Client: The target is an ArsR/SmtB family transcription factor from Eubacteriales: MRLEPCGFIICKKERKGAGHYFGRALSINHQMNHQKEHHCPCDPKFVPAMADFFRVLGDPTRIRLIAILHEQETCVTELAERLRMTQSAVSHQLNILKAHKIVAQRRVGRQIFYSLPEQNIWPIIETGLSHLAEK

The starting nanobody, numbered sequentially along its chain, is: QVQLQESGGGLVQAGGSLRLSCAASGRTSSRFTNGWFRQAPGKEREFVAAIGVSTGSTNYADSVKGRFTISRDNAKNTVYLQMNSLKPEDTAVYYCAALALDDSGNFAYYWGQGTQVTVSS

The two are predicted to dock like this:
């Protein structure tokens, strides 16, 4: 068993160890912020989850939707008009983004508005745009 | 769409400083990155500096690193290029650029008309 954390975070495993390992492992594990629902970097599912996340971003329509919503909160009707898509097609893409928690939804009467959450993935998109713009 | 207006160019002696400004109007809330490019007579337009609007991350051409600083005032929708330790080789027309969405939600570059910077020996 490795004692050092995966990128400064120890991924706890359910096992009994020698007293020396047990004491050290428990101390490190209690000090780490494990309480969030996020995958631990050591988790074998972390890399596939990252790949799935980028797969969701790897769509021209979804990138355009995210960019528009970064600009301002927008309803489905306006998104569809701007992108020259059907409302059904836009709603489908927004549902995919919502399922991955990339966008947030807000109801105002009969209108449904979409936005990027306060903490969102726009910095990732912006980094890609900057990389492409350099040449 | 997005209109960019450069200012602050002029004539300066080698070793001197200038500060360029680029004010944006129109659809300014949708700008994603801002940059400066320059073009000397008979040469291709070349990248100088860029700043990410959300990240604040900066990038510089090797020829200007340590001498030029790009910054942005979000409240004024204005980007600046502080140019220090100017050399005759810095003589060029400097263009402000912004990457933003057009009306159809496509990414597009928007350019100013340019401002002349002349560095005399």
């Amino acid at each position: 068993m490795r004692l050092e954390p995966c990128g400064f975070i120890i991924c706890k495993k359910e096992r009994k160890g020698a007293g020396h390992y047990f004491g050290r492992a428990l101390s490190i594990n209690h000090q780490m912020n494990h309480q969030k629902e996020h995958h631990c970097p050591c988790d074998p599912k972390f890399v596939p989850a990252m790949a799935d996340f980028f797969r969701v971003l790897g769509d021209p329509t979804r990138i355009r939707l995210i960019a528009i919503l970064h600009e301002q909160e927008t309803c489905v009707t306006e998104l569809a008009e701007r992108l020259r898509m059907t409302q059904s097609a836009v709603s489908h893409q927004l549902n995919i983004l919502k399922a991955h928690k990339i966008v947030a939804q807000r109801r105002v009467g009969r209108q449904i508005f979409y936005s990027l959450p306060e903490q969102n993935i726009w910095p990732i998109i912006e980094t890609g745009l900057s990389h492409l713009a350099e040449k | 769409q997005v209109q960019l207006q450069e200012s602050g160019g002029g004539l300066v002696q080698a070793g001197g400083s200038l500060r360029l400004s680029c004010a944006a109007s129109g659809r300014t809330s949708s700008r994603f990155t801002n940059g400066w490019f320059r073009q000397a007579p008979g040469k291709e337009r070349e990248f100088v500096a860029a700043i990410g609007v959300s990240t604040g991350s900066t990038n510089y051409a090797d020829s200007v690193k340590g001498r030029f600083t790009i910054s942005r005032d979000n409240a004024k929708n204005t980007v600046y290029l502080q140019m220090n330790s100017l050399k005759p080789e810095d003589t060029a027309v400097y263009y402000c650029a912004a990457l933003a969405l057009d009306d159809s939600g496509n990414f597009a570059y928007y350019w100013g008309q340019g401002t002349q910077v002349t560095v005399s020996s």

Consultant: Every structure and binding outcome here is predicted, and none is measured.

Client: What happens with leucine 99 to isoleucine and serine 104 to tryptophan, both in the binder's CDR3?

Consultant: The modelled interface improves, and this variant becomes the running best. Trp104 keeps serine's backbone hydrogen bond to the target's Arg64 and lays its ring against Arg84, a favorable pairing for arginine's flat end. Ile99 only grazes the target's Leu129 and Ala133, whereas leucine rested on Leu129. The ring may explain the gain, but the substitutions are not separated.

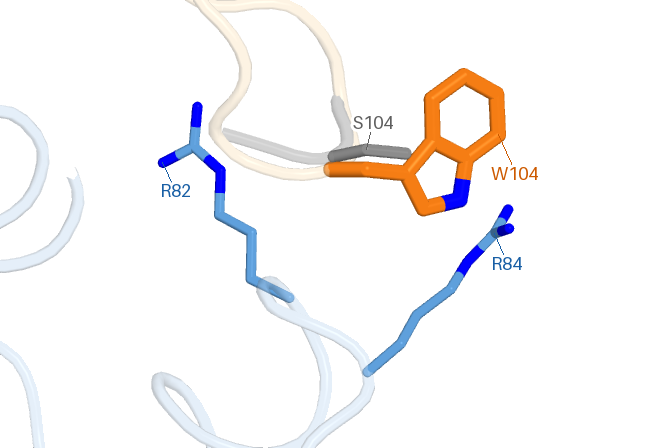
Serine 104 to tryptophan near the target's Arg82 and Arg84, with the old side chain gray, the new one orange and target residues blue. These views use one predicted model apiece and draw its polar contacts as dashes; only those that persist from model to model count as bonds in the text.

Client: And threonine 55 to aspartate, in CDR2?

Consultant: The variant is far less likely to bind, by the model. Thr55 sits against the target's Pro123 and Glu126, hydrogen-bonding to the glutamate through backbone and side chain. Aspartate loses all of this and brings a negative charge beside Glu126, which probably repels it.

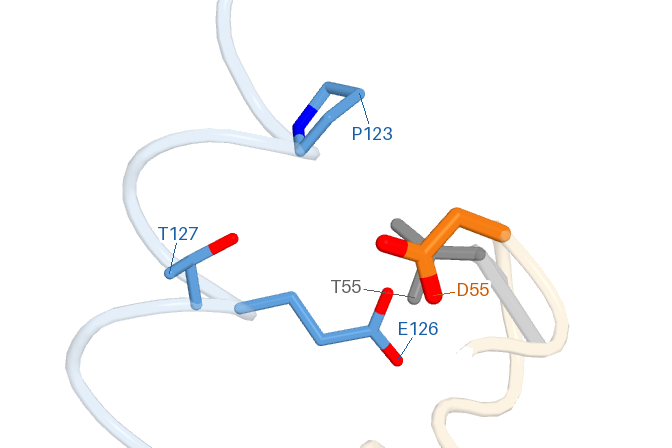
Threonine 55 to aspartate, with the target's Pro123, Glu126 and Thr127.

Client: What about glycine 105 to arginine, in CDR3?

Consultant: The modelled interface deteriorates sharply. Gly105 makes a backbone hydrogen bond to the target's Arg64, whereas the variant has no reliable placement on the target. A long, positive side chain may fit poorly so near Arg64 and Arg82.

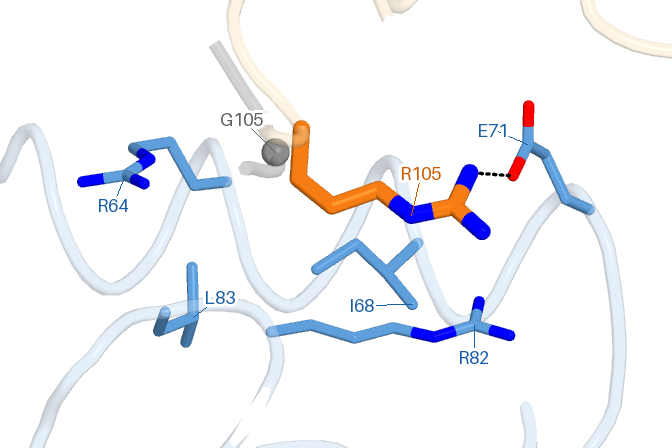
Glycine 105 to arginine, with the target's Arg64, Ile68 and Arg82 among those drawn.

Client: How does leucine 101 to glutamine fare, in the same loop?

Consultant: By the model, it is less likely to bind. Leu101 lies against the target's Ala67, Ile68 and Glu71. Glutamine hydrogen-bonds to Glu71 and the Ala67 backbone but leaves Ile68, and the binder's Phe32 loses contact with His70 and Glu71. Polar bonds seem a poor trade for hydrophobic fit here.

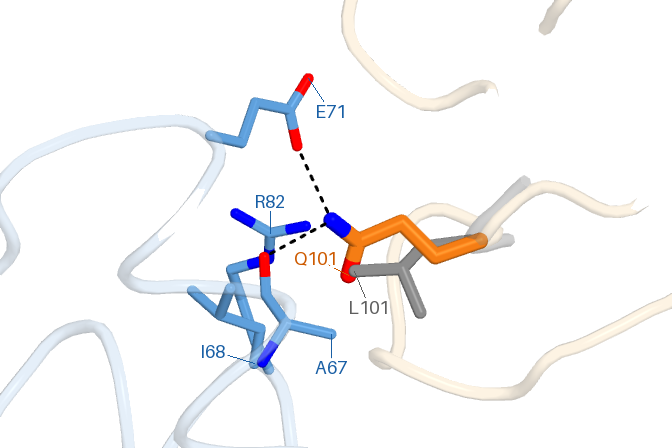
Leucine 101 to glutamine, with the target's Ala67, Ile68, Glu71 and Arg82.

Client: What does alanine 50 to glutamine do, in CDR2?

Consultant: It improves the modelled interface and joins the running best. Alanine makes no consistent contact, while glutamine reaches the target's Ser130. That reach apparently outweighs the binder's Phe32 and Phe47 slipping off Glu71 and Glu134, respectively.

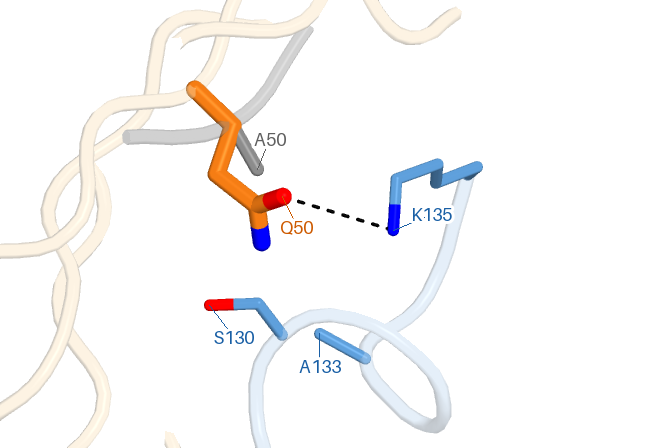
Alanine 50 to glutamine, with the target's Ser130, Ala133 and Lys135.

Client: And threonine 33 to isoleucine in CDR1, with serine 54 to threonine in CDR2?

Consultant: This variant is more likely to bind, by the model, and both substitutions carry forward. Thr33 only brushes the target's Ser130, but the larger, nonpolar isoleucine nestles against Glu126, Leu129 and Ser130. Thr54 keeps serine's bonds to Glu126 and exchanges a hydrogen bond to Trp122 for packing. Either substitution could contribute.

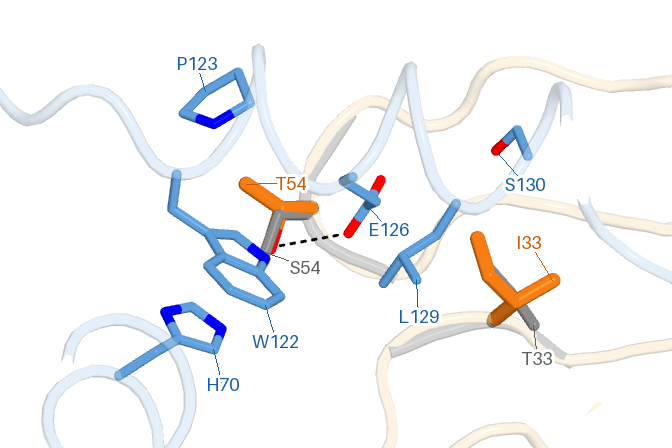
Threonine 33 to isoleucine and serine 54 to threonine, with target residues including Trp122, Glu126, Leu129 and Ser130.

Client: What about asparagine 106 to threonine and tyrosine 109 to phenylalanine, in CDR3?

Consultant: The modelled interface deteriorates. Thr106 loses asparagine's hydrogen bond to the target's Arg64. Phe109, lacking the hydroxyl, gives up tyrosine's bond to the Glu134 backbone and rests on Ala133. The binder's framework also loses contacts, including Arg45's salt bridge to Glu134, so the cost may be shared.

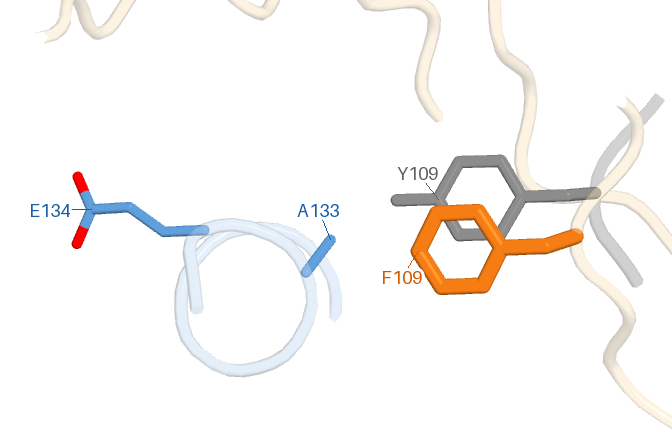
Tyrosine 109 to phenylalanine, with the target's Ala133 and Glu134.

Client: Suppose isoleucine 33 to threonine comes with threonine 55 to serine?

Consultant: Binding becomes much less likely, by the model. Thr33 loses Leu129 and only skims the target's Glu126 and Ser130. Ser55 keeps its hydrogen bonds to Glu126 but, without the methyl group, no longer presses against that residue or Pro123. Framework contacts go too. Hydrogen bonds alone appear insufficient on this helix.

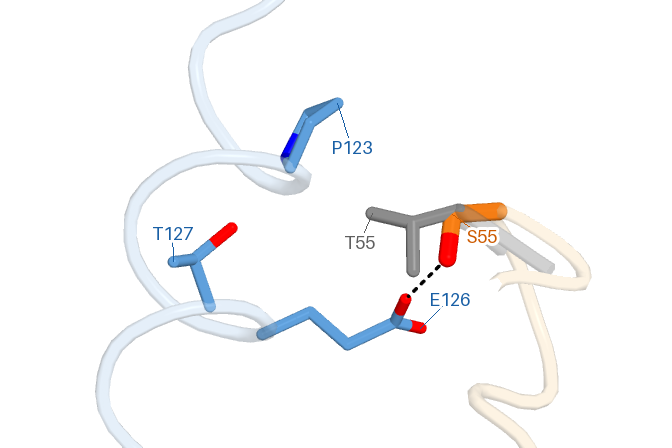
Threonine 55 to serine, with the target's Pro123, Glu126 and Thr127.

Client: How about glycine 105 to serine with tyrosine 109 to arginine?

Consultant: The pair is less likely to bind, by the model. Ser105 keeps the backbone bond to the target's Arg64, touches Ile68 and hydrogen-bonds to Arg82. Arg109 bonds to the Ala133 backbone in place of tyrosine's hold on Glu134, and the framework's salt bridge disappears. Losses around Glu134 may outweigh serine's additions, though neither substitution is isolated.

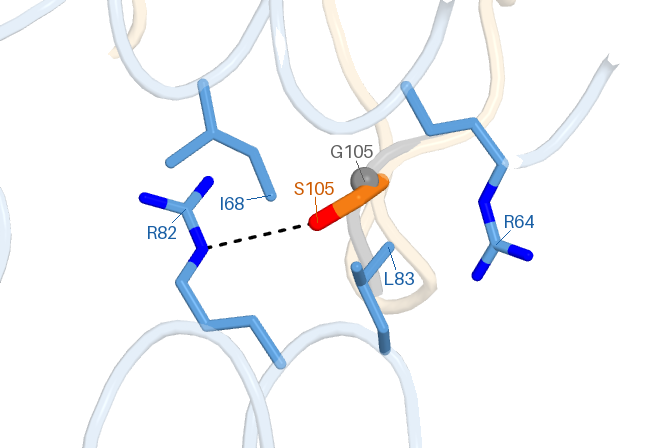
Glycine 105 to serine, with the target's Arg64, Ile68, Arg82 and Leu83.

Client: And leucine 101 to histidine?

Consultant: The modelled interface deteriorates greatly. Histidine retains leucine's contacts with the target's Ala67, Ile68 and Glu71, even adding hydrogen bonds, so its own contacts don't explain the drop. The polar ring may disturb its neighbors, since the binder's Ser30, Phe32 and Ile33 each lose some packing.

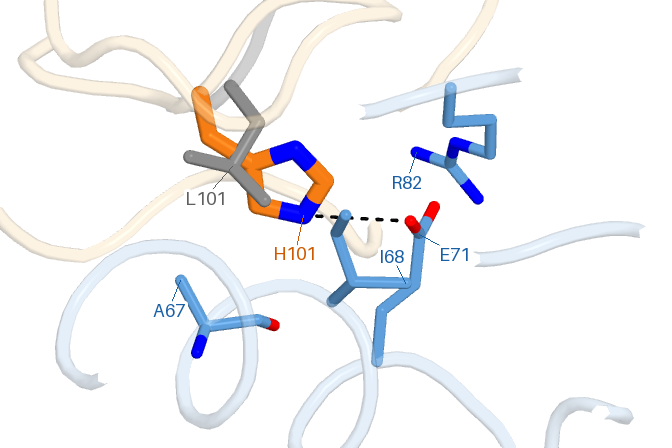
Leucine 101 to histidine, with the target's Ala67, Ile68, Glu71 and Arg82.

Client: What comes of arginine 27 to tyrosine, in CDR1?

Consultant: The modelled interface is about as good as before, and the running best stays. Arg27 forms a salt bridge with the target's Glu71 but also sits near the positive Arg82. Tyrosine makes no lasting contact, so the lost attraction and relieved repulsion may cancel.

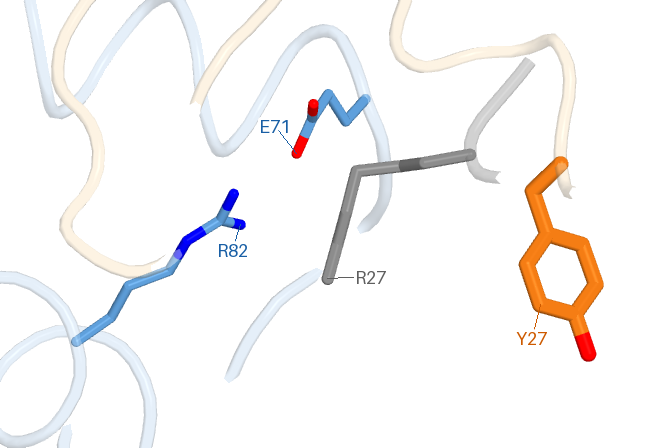
Arginine 27 to tyrosine, with the target's Glu71 and Arg82.

Client: What about glycine 52 to histidine in CDR2, with leucine 101 to valine?

Consultant: By the model, this variant is far less likely to bind. Where glycine hardly meets the target, His52 contacts Glu126 and hydrogen-bonds to Ser130. The shorter Val101 reaches only Ala67, and the binder's Phe32 comes off Ala67 and His70. Lost packing is a plausible cause, but histidine's bulk could also matter.

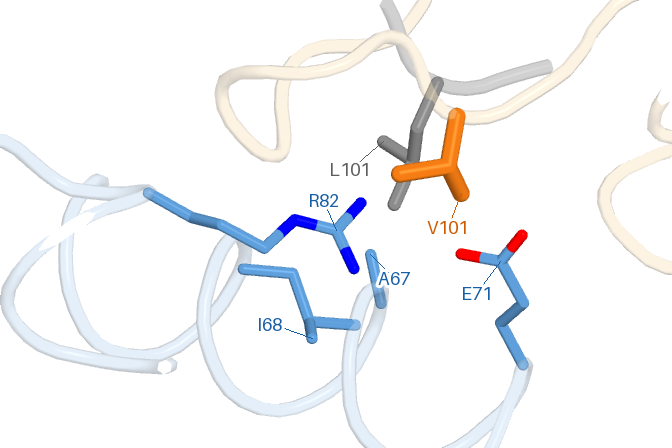
Leucine 101 to valine, with the target's Ala67, Ile68, Glu71 and Arg82.

Client: And serine 30 to aspartate in CDR1, with isoleucine 99 to glycine?

Consultant: There is a large deterioration in the modelled interface. Ser30 rests on the target's Glu71, which the similarly charged aspartate scarcely reaches. Gly99 loses isoleucine's contact with Ala133 and may loosen the loop. The binder's Phe32 also leaves Ala67, His70 and Trp122, suggesting that the pair unsettles the central packing.

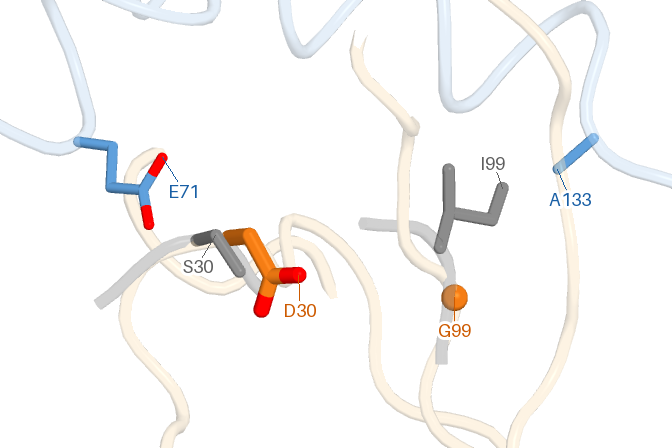
Serine 30 to aspartate and isoleucine 99 to glycine, with the target's Glu71 and Ala133.

Client: How do glutamine 50 to aspartate and asparagine 106 to tyrosine fare?

Consultant: The variant is about equally likely to bind, by the model, and is not carried forward. Asp50 replaces glutamine's hydrogen bond to the target's Ser130 backbone with a salt bridge to Lys135. Tyr106 still hydrogen-bonds to Arg64 and also leans on it. Both may be fair exchanges, or their effects may offset.

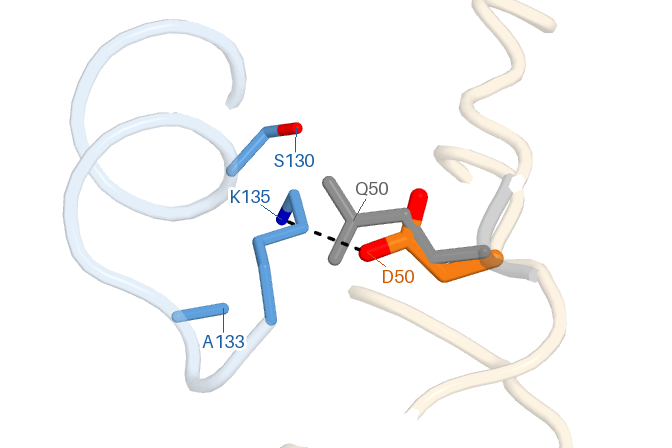
Glutamine 50 to aspartate, with the target's Ser130, Ala133 and Lys135.

Client: What about aspartate 102 to glutamate with glycine 105 to threonine, in CDR3?

Consultant: The modelled interface deteriorates markedly. Thr105 keeps the backbone bond to the target's Arg64, but Glu102 loses aspartate's backbone bond to Arg82, as does the binder's neighboring Asp103. Since the charge is preserved, altered loop shape is a plausible cause.

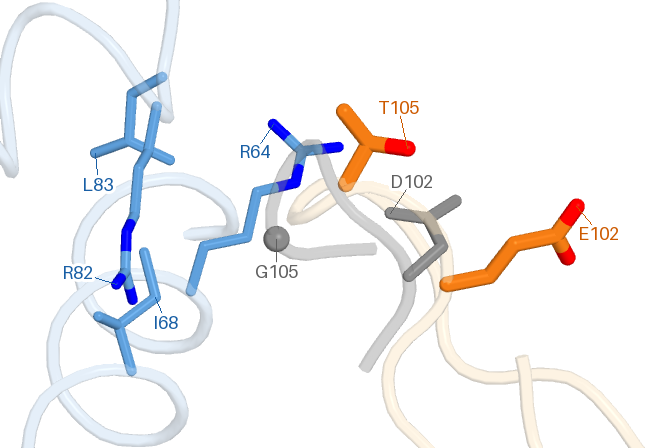
Aspartate 102 to glutamate and glycine 105 to threonine, with the target's Arg64, Ile68, Arg82 and Leu83.

Client: And aspartate 102 to isoleucine with phenylalanine 107 to arginine, also in CDR3?

Consultant: Binding is far less likely, by the model, with no dependable binding arrangement. In the running best, Asp102 bonds to the target's Arg82 and Phe107 covers Ile63, Ala67 and Leu129. Putting a charge on that hydrophobic patch is probably costly, though isoleucine may share the blame.

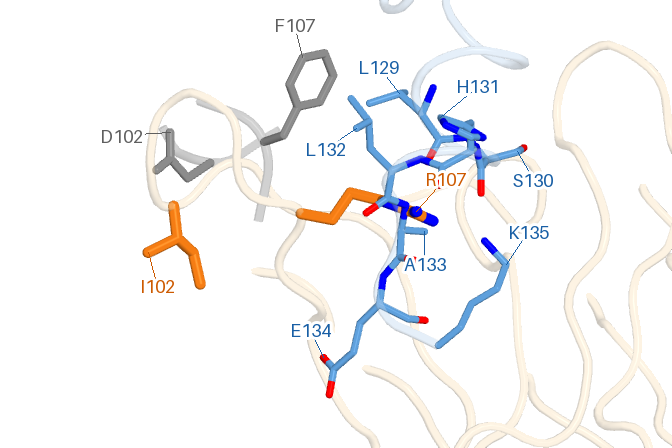
Aspartate 102 to isoleucine and phenylalanine 107 to arginine, overlaid on the running best's pose, with the target's Leu129 through Lys135.

Client: What does arginine 27 to isoleucine do?

Consultant: It leaves the modelled interface essentially level, so arginine stays. Like tyrosine, isoleucine has no stable contact with the target, again suggesting that the Glu71 salt bridge brings little net benefit.

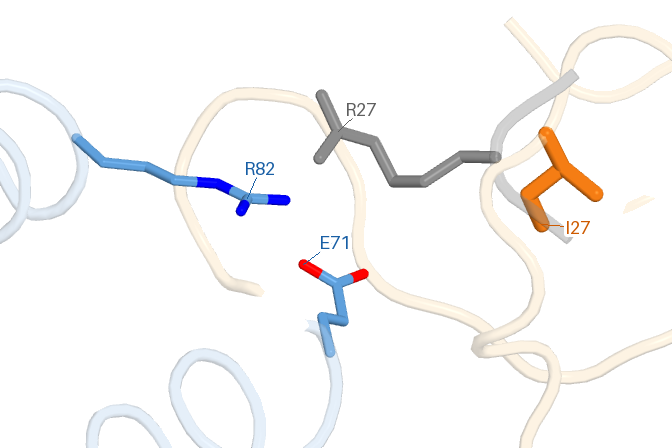
Arginine 27 to isoleucine, with the target's Glu71 and Arg82.

Client: And aspartate 102 to valine with glycine 105 to proline?

Consultant: The pair is much less likely to bind, by the model, and its position on the target is uncertain. Both original residues bond through their backbones, to the target's Arg82 and Arg64 respectively. Proline's rigid ring and valine's branching could each distort that arrangement.

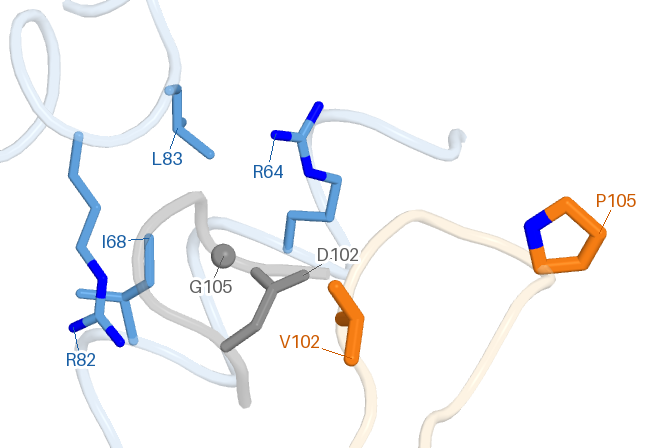
Aspartate 102 to valine and glycine 105 to proline, overlaid on the running best's pose, with the target's Arg64, Ile68, Arg82 and Leu83.

Client: Which design is best overall?

Consultant: The one that adds Ile33, Gln50, Thr54, Ile99 and Trp104 to the start. It is far more likely to bind, by the model, and its interface is confidently predicted: QVQLQESGGGLVQAGGSLRLSCAASGRTSSRFINGWFRQAPGKEREFVAQIGVTTGSTNYADSVKGRFTISRDNAKNTVYLQMNSLKPEDTAVYYCAAIALDDWGNFAYYWGQGTQVTVSS

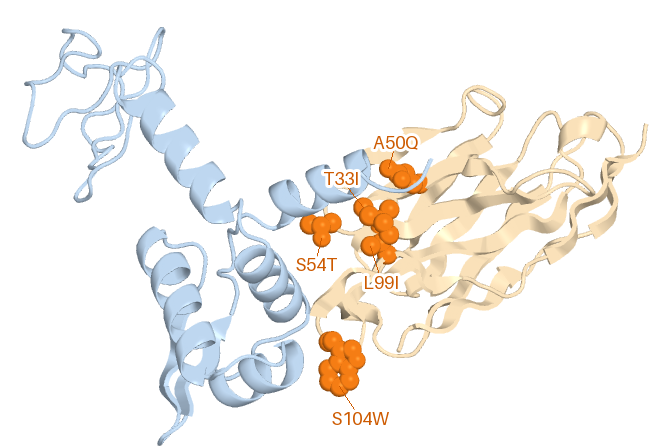
The final complex, with the target pale blue, the binder pale orange and side chains that differ from the start as orange spheres.

Client: What does this target want from a binder?

Consultant: The predictions favor hydrophobic side chains on the helical surface around the target's Ala67, Ile68 and Leu129, supplied by the binder's Phe32, Ile33, Leu101 and Phe107. At the target's Glu126, they favor neutral residues that both pack and hydrogen-bond, as Thr54 and Thr55 do.

They also favor a CDR3 whose backbone meets the target's Arg64 and Arg82, retaining Asp102 and Gly105, with Trp104 against Arg84. Toward the target's C-terminus, the binder's position 50 suits a polar side chain that reaches Ser130 or Lys135, while Tyr109 and the framework hold Glu134. Position 27 appears tolerant.

The predictions argue against negative charge at 55, polar replacements at 101 and arginine at 105. From paired substitutions, they more tentatively discourage shrinking 33, 55, 99 or 101, replacing Asp102, or putting a charge at 107.